The target was a response regulator receiver from Thermodesulfobacteriota.

Target sequence: MNKSIRVLVVDDEDRFRENIVRILNDCGLEAEGAEDGEQALNLVKEYEFDVILLDMKMPGLSGEGTLRSMRSTGIDAEVVVLTGHASVSGALSMMELGAFDYLLKPASVSEMLRKVKLAGEKKRQRNKRSASRNMKSDMD

Starting antibody Fv, with heavy chain (HC) and light chain (LC) each numbered sequentially: VH: QVQLVQSGSELKKPGASVKVSCKASEYTFTFFLINWVKQAPGQGFEWMGWILLGDDMQTYAQGFTGRFVFSLDTSVSTAYLQISSLKAEDTATYYCANFEVGAFAYWGQGTTVTVSS VL: DVVMTQTPPSLPVNPGEPASISCRSSQSRPFKPRYNRLHWYLQKPGQSPQLLIYKVSKRFSGVPDRFSGSGSGTDFTLKISWVEAEDVGVYFCSQDGKSPYTFGGGTKLEIK

A model of the two together, with the target as the first chain:
């Protein structure tokens, strides 16, 4: 059986966040929610995630601020940005920061699942390459 | 605020069918799940599964994958539970429920189905 | 399936006294960020269930602060610091972290 992709859903809208977590878990992924960027940063320190669904606009620490903080501390989970229609240029800016892709709200469940699975596959392929390099380096 | 209003209680004979409705008052379709939960008389609860309002995606708990069918009519924001080939053990109160804060925060009033010869 | 075991099945209490209800899950999940998806519901006589406590310890809107939840791993507790007549009913714990979602067998709280 394939390992379940681990997903963190970061969004300040309780109903949206918790229902996505529910759907992802019932579709065979391992999902958990964070209600803001600071909670997300705490969770990624304690647990390894493959994919982060990250809302762009949140009170306090923004989606961009959250992504920058994750990268500065070495967290390399693939990020899928959640954005409203009017914020596509902001989402493209986050793509320049290394986000995997973006989703316009409201997204269909199938589109969200597709992008989350693609992001998770990219993260896991990167982990395999890193493991191979580390073994090669140790031999040197 | 979500209100879930269910159809009235029903008395049925074994072998008949029943269709329970659950109308949601809120029309937000961003991943709005309607869950179905069974409570047999004097018993606890069994989760039956959910249907996603607006996307017709659904899941069933293993004990409810045969005679039990979820459906919806998005034009009236209503989910349905249909039970075919009714048996005595189907006698129960059936609830629809919606998640909020990650738990079943909103429940319909329940629909009692009594299967009696 | 995750089996939820509740004790006691019946709990007669004098008004004004504390009450405590225990819930044990048959397994703790391997991937478990700091949230346990363990909730408490009250079903008053003739009513549908109402949410009291979600995610172990969080009180739902409108629930009096005499209700509290605690626990971790596989062991969870609902406490009522002061029982009132309106608290009569059947209390259920539930988990929805792993499908199928499951409920405890219930604890009937009664006034002596």
């Amino acid at each position: 059986m394939n390992k379940s992709i681990r997903v963190l859903v970061v969004d300040d809208e309780d109903r949206f966040r918790e229902n996505i977590v529910r759907i992802l878990n019932d579709c065979g992924l391992e999902a958990e929610g964070a209600e803001d960027g600071e909670q997300a940063l705490n969770l990624v320190k304690e647990y390894e995630f493959d994919v982060i669904l990250l809302d762009m606009k949140m009170p306090g620490l923004s989606g961009e601020g959250t992504l920058r903080s994750m990268r500065s501390t070495g967290i390399d989970a693939e990020v899928v940005v959640l954005t409203g229609h009017a914020s596509v240029s902001g989402a493209l800016s986050m793509m320049e920061l290394g986000a995997f892709d973006y989703l316009l709200k409201p997204a269909s469940v199938s589109e969200m699942l597709r992008k989350v699975k693609l992001a998770g596959e990219k993260k896991r392929q990167r982990n395999k390459r890193s493991a191979s390099r580390n073994m090669k380096s140790d031999m040197d | 605020q979500v209100q879930l209003v269910q159809s009235g209680s029903e008395l049925k004979k074994p072998g008949a069918s029943v269709k329970v409705s659950c109308k949601a008052s809120e029309y937000t379709f961003t991943f709005f799940l309607i869950n179905w939960v069974k409570q047999a008389p004097g018993q606890g609860f069994e989760w039956m599964g959910w249907i996603l309002l607006g996307d017709d995606m659904q899941t069933y708990a293993q004990g409810f994958t045969g005679r039990f069918v979820f459906s919806l009519d998005t034009s009236v924001s209503t989910a349905y539970l249909q039970i075919s080939s009714l048996k005595a053990e189907d006698t129960a109160t059936y609830y629809c429920a919606n998640f909020e804060v990650g738990a079943f925060a909103y429940w319909g009033q329940g629909t009692t189905v009594t299967v009696s010869s | 399936d995750v089996v939820m075991t509740q004790t006691p099945p019946s709990l007669p209490v004098n008004p004004g006294e504390p009450a405590s209800i225990s819930c044990r899950s048959s397994q703790s999940r391997p991937f478990k960020p700091r949230y346990n998806r363990l909730h408490w519901y009250l079903q008053k006589p003739g009513q549908s269930p109402q949410l009291l406590i979600y995610k172990v310890s969080k009180r739902f809107s409108g629930v009096p602060d005499r209700f509290s939840g605690s626990g971790s791993g596989t062991d969870f507790t609902l406490k009522i610091s002061w029982v009132e007549a309106e608290d009569v009913g059947v209390y259920f714990c539930s988990q929805d972290g792993k499908s199928p979602y499951t409920f405890g067998g219930g604890t009937k709280l009664e006034i002596k």

Every structure and effect reported here came from computer prediction, not from measurement.

The first design combined HC F32V, HC L33Q and LC Y35F. HC F32 had grazed target N19, HC L33 lay against target R22 and I23, and LC Y35 met target E32. Binding under these swaps was predicted to be impaired, so the starting antibody remained our template. The glutamine hydrogen-bonded to R22 but gave up I23, and neither other newcomer kept a steady contact. Lost packing may have been the cost, though no swap could be blamed alone.

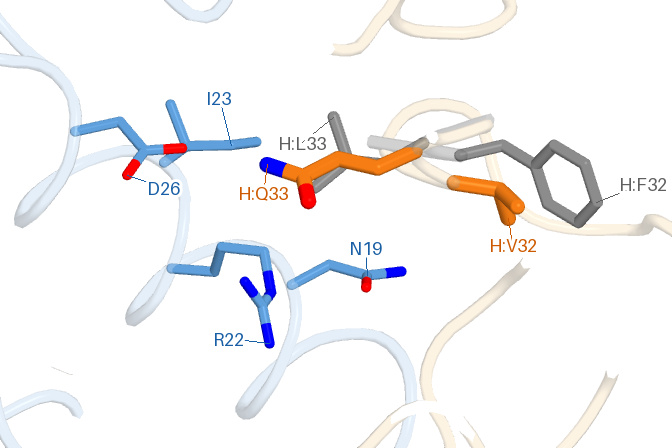
HC L33Q and F32V near target N19, R22, I23 and D26, with old side chains gray, new ones orange and target residues blue. Dashes in these pictures mark polar contacts in a single prediction; the text goes by what most predictions agree on, which may be fewer bonds.

Next came HC F31Y, in CDR-H1. The phenylalanine rested on target F16, I20, I23 and V109, its backbone hydrogen-bonded to N19. Predicted binding rose, and this became the template. Tyrosine kept most of that hydrophobic patch, traded I23 for M112 and hydrogen-bonded to the backbone of target A107. Its hydroxyl probably found a polar partner at the edge of a greasy site.

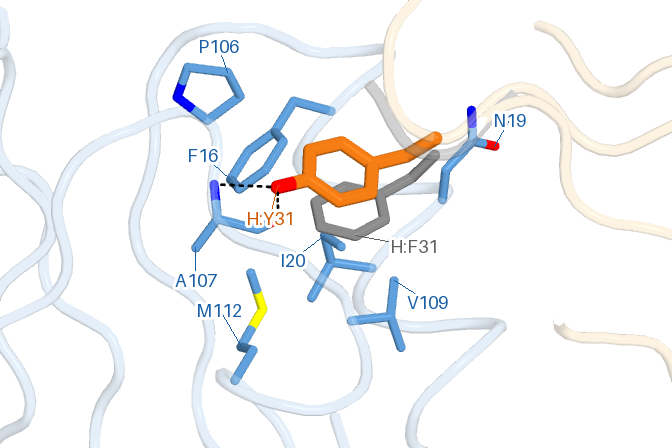
HC F31Y with target F16, I20, A107, V109 and M112.

We then had HC Y31R, HC G102R and LC P33S together. HC Y31 covered that patch, the HC G102 backbone bonded to target R22, and LC P33 brushed target Y47. With these swaps, recognition was expected to deteriorate. Of the patch, HC R31 retained only F16, while HC R102 lost the bond and sat near target R15. The serine just reached target E32. Either arginine could have hurt, one by bringing charge to a nonpolar surface, the other by repulsion.

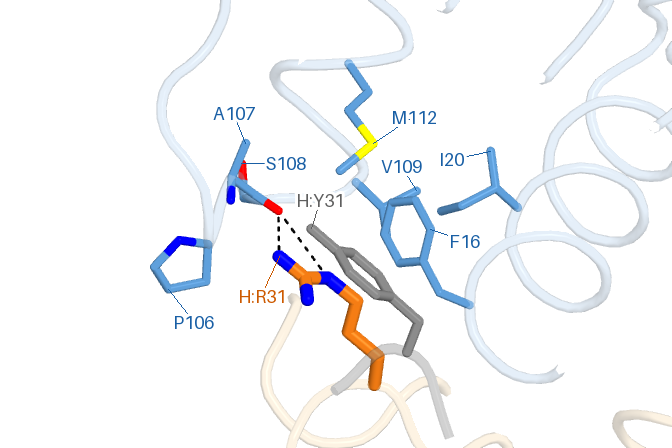
HC Y31R with target F16, I20, V109 and M112.

HC Y31T put a small polar residue in place of the ring on the patch. Modelled binding was preserved, and the template kept its tyrosine. Threonine touched only target N19, and HC F29 let go of target R15. The contacts did not explain why so much could be lost so cheaply.

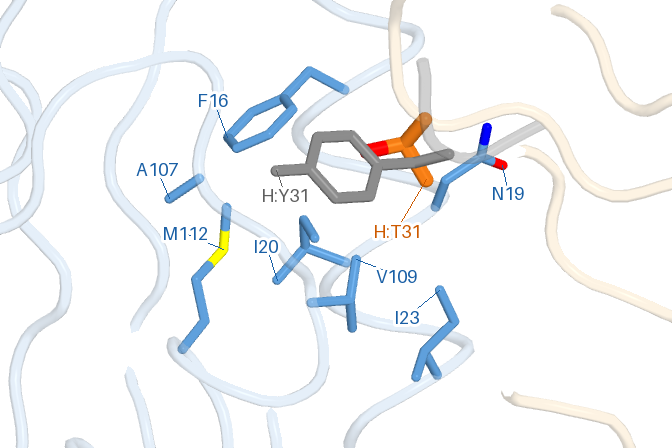
HC Y31T with target F16, N19, I20 and V109.

In CDR-L1, LC P33M replaced a proline that only skimmed target Y47. Predicted binding stayed level, and the swap was not kept. Methionine spread across target E30, E32, Y47 and F49, so extra contact here apparently added little.

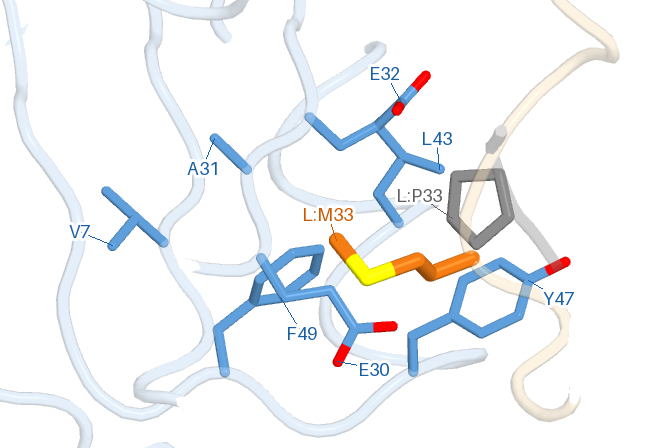
LC P33M with target E30, E32, Y47 and F49.

Next door, LC R34Y removed an arginine in faint contact with target E32. Recognition was expected to continue unaltered, leaving the template as it was. Tyrosine lay along target E30 and A31 and hydrogen-bonded to the A31 backbone, again without evident benefit.

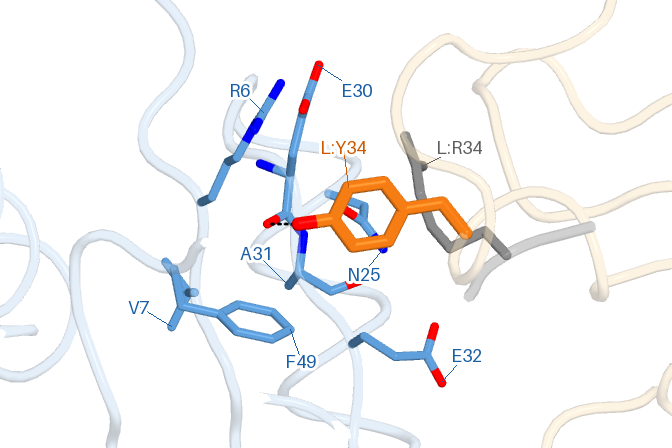
LC R34Y with target E30, A31 and E32.

LC R34D reversed the charge of that same arginine near target E32. Computed binding was preserved, and the arginine stayed. Aspartate made no steady contact, suggesting that this template depended little on the position.

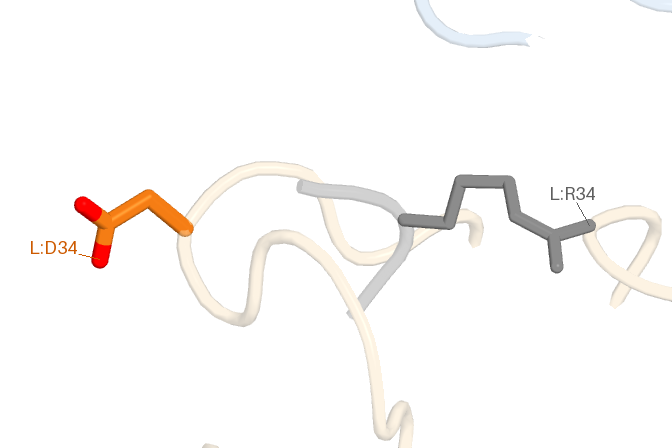
LC R34D, with the old binder overlaid on the new pose and no target residue near enough to draw.

Another design joined HC Y31I, F32W and G102N. The tyrosine occupied the patch, the phenylalanine had no steady partner, and the glycine backbone bonded to target R22. Predicted binding held level, and none was adopted. Isoleucine touched only target F16, and the other two made no lasting contact. As with threonine, a smaller uncharged residue at HC 31 seemed tolerable.

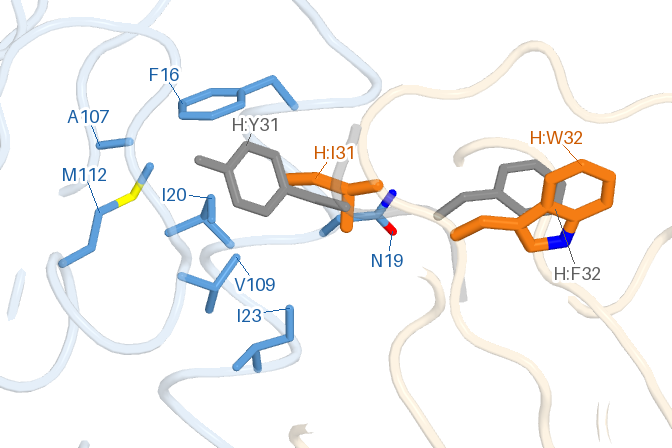
HC Y31I and F32W with target F16, N19, I20 and V109.

HC Y31E exchanged the ring on target F16, I20, V109 and M112 for an acid. Recognition was predicted to deteriorate, and the swap was dropped. Glutamate kept F16 and the backbone bond to N19 but came close to target E13. Since threonine had shed the patch harmlessly, the charge was the likelier problem.

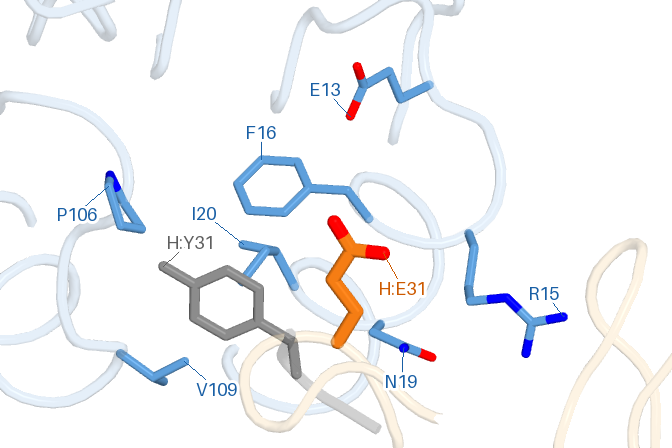
HC Y31E with target E13, F16, N19 and I20.

Then came HC F32L, HC L33F and LC P33D. HC F32 lacked a steady contact, HC L33 touched target I23, and LC P33 grazed target Y47. Modelled binding was preserved, so the template stood. HC F33 reached target N19, R22 and I23, while HC Y31 gained N19 and I23 but lost M112. The other two swaps made little or no contact. The packing seemed rearranged more than strengthened.

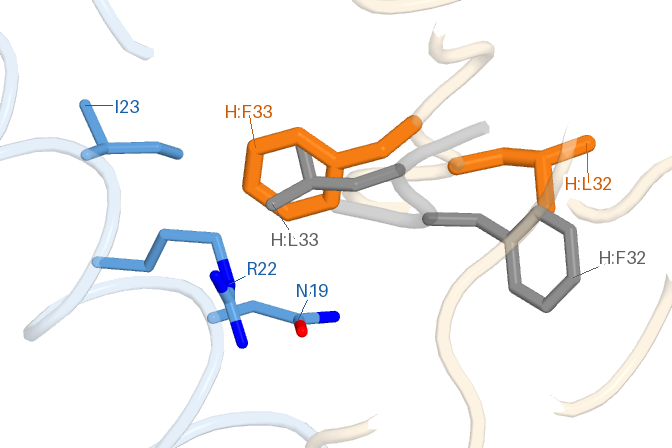
HC L33F and F32L with target N19, R22 and I23.

In CDR-H3, HC F99D replaced a ring lying against target R22. Predicted binding rose, and this became the template. Aspartate kept that contact and added a salt bridge, probably suiting the arginine better than a neutral ring had. HC F32 and E100 also settled against target R15, although HC G102 lost its backbone bond to R22.

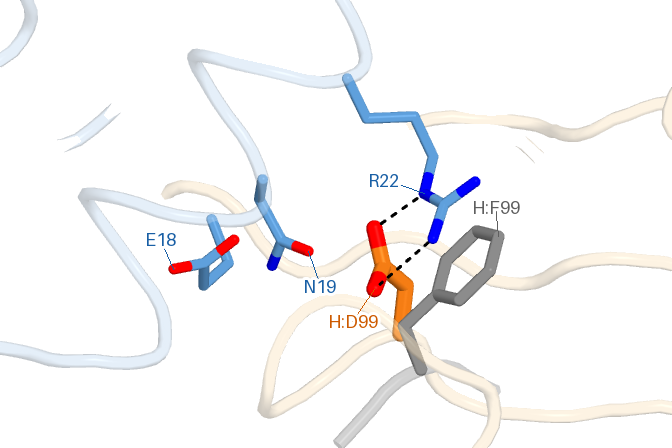
HC F99D with target E18, N19 and R22.

HC G102L added bulk to a glycine that now only brushed target E18 and R22. Recognition was expected to deteriorate, and the glycine stayed. Leucine pressed against E18 and the pose shifted, pulling HC L33 off target N19 and R22, and HC F32 off R15. New polar contacts elsewhere apparently did not compensate. Asparagine had been tolerated in an earlier combination, so a large greasy group may have been particularly awkward here.

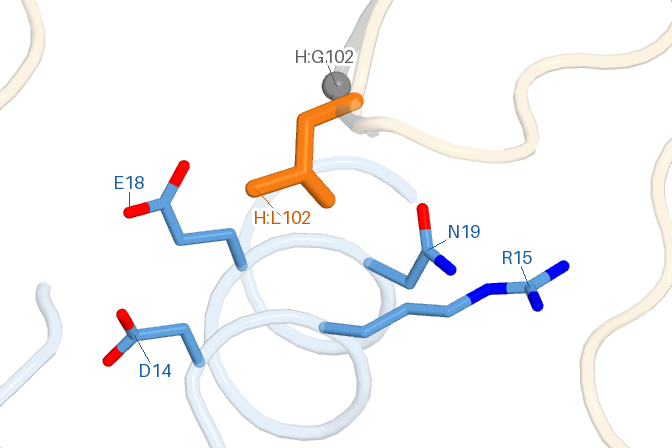
HC G102L with target D14, R15, E18 and N19, the old binder overlaid on the new pose.

The next design carried HC F32M, HC L33F and LC Y101H. HC F32 touched target R15, HC L33 touched N19, R22 and I23, and LC Y101 hydrogen-bonded to R22 and D26. Computed binding was impaired, and the set was discarded. HC F33 kept the leucine's partners, but methionine left R15, histidine lost the R22 bond, and HC D99 no longer nestled against R22. A loosened hold on these two target arginines was a plausible cause.

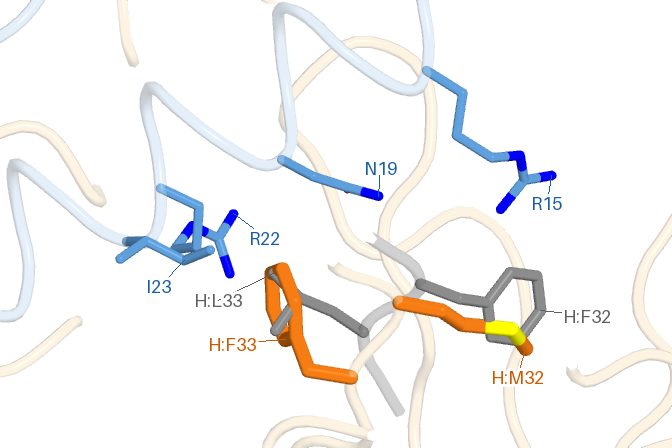
HC L33F and F32M with target R15, N19, R22 and I23.

LC F31M changed a residue with no steady target contact in this template. Predicted binding stayed level, and the phenylalanine remained. Methionine only skimmed target Y47, so little seemed gained or lost.

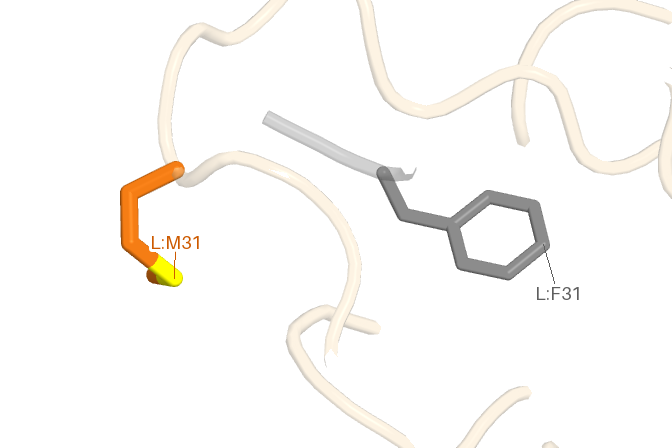
LC F31M, with the old binder overlaid on the new pose and no target residue within drawing range.

HC F29Y, HC M57F and LC K32P followed. HC F29 had no steady partner, HC M57 lay on target I23 and V109, and LC K32 grazed target E32. Recognition was expected to continue unaltered, and the template was retained. The tyrosine brushed target P106, HC F57 met C27 and V109, and the proline met E32 and Y47. However, HC L52 lost I23 and V109, so gains and losses may have cancelled.

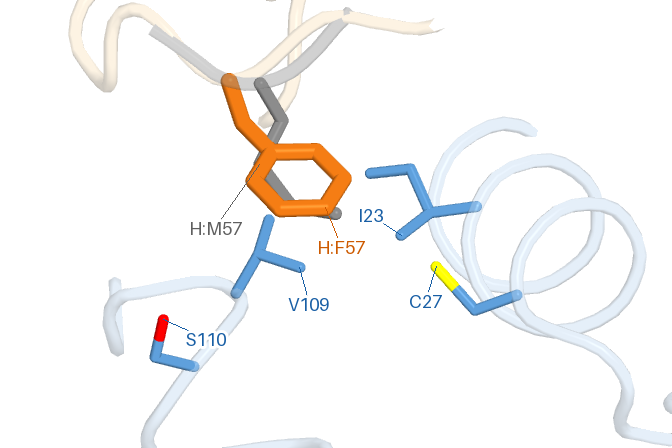
HC M57F with target I23, C27, V109 and S110.

We then had LC K32P, Y35N and Y101T. The lysine grazed target E32, LC Y35 touched target L43, and LC Y101 lay against and hydrogen-bonded to target R22 and D26. Binding under these swaps was predicted to be improved, and all were carried forward. Proline met E32 and Y47, asparagine met E32, and threonine kept a bond to R22. HC W47 gained target D26, HC F104 gained R22, and LC R37 no longer sat near R22's like charge. Better seating around R22 may have helped, but no swap was tested alone.

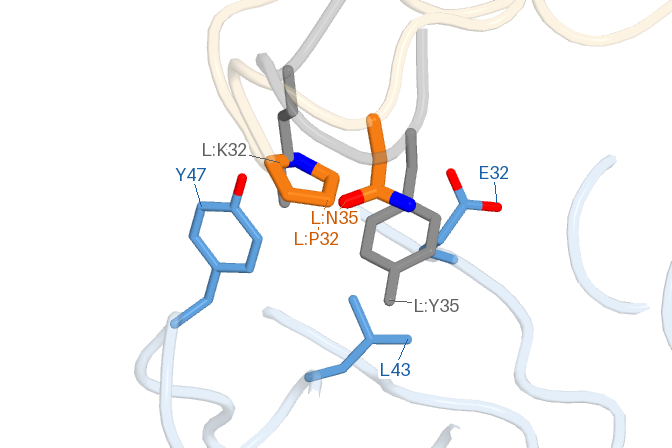
LC K32P and Y35N with target E32, L43 and Y47, the old binder overlaid on the new pose.

That design was the best overall, carrying HC F31Y and F99D with LC K32P, Y35N and Y101T. Its predicted binding was far better than at the start, and its interface was modelled with confidence.

Final sequence: VH: QVQLVQSGSELKKPGASVKVSCKASEYTFTYFLINWVKQAPGQGFEWMGWILLGDDMQTYAQGFTGRFVFSLDTSVSTAYLQISSLKAEDTATYYCANDEVGAFAYWGQGTTVTVSS VL: DVVMTQTPPSLPVNPGEPASISCRSSQSRPFPPRNNRLHWYLQKPGQSPQLLIYKVSKRFSGVPDRFSGSGSGTDFTLKISWVEAEDVGVYFCSQDGKSPTTFGGGTKLEIK

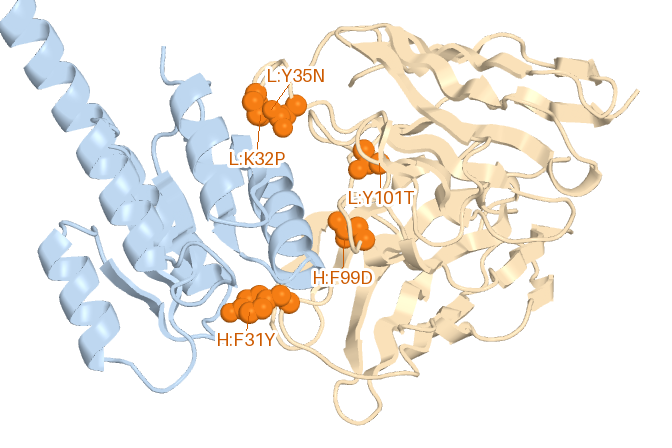
The final complex, with the target pale blue, the binder pale orange and side chains that differ from the start as orange spheres.

So what did this target want? The predictions favored acids around target R22, from HC D99 and LC D96, with a hydrogen bond from LC T101. On the patch of target F16, I20, V109 and M112 they favored tyrosine at HC 31, though smaller uncharged residues were tolerated. The best design also covered target I23 with hydrophobic HC L33, W50, L52 and M57, and hydrogen-bonded to D26 through HC W50 and LC S99. It paired target R15 with HC E100, and target E18 with LC R37 and K55. LC P32, N35 and T101 were favored as a set.

The predictions argued against charge at HC 31, especially an acid near target E13, and against leucine or possibly arginine at HC 102. Simply adding contacts from LC 33 or 34 brought no predicted gain.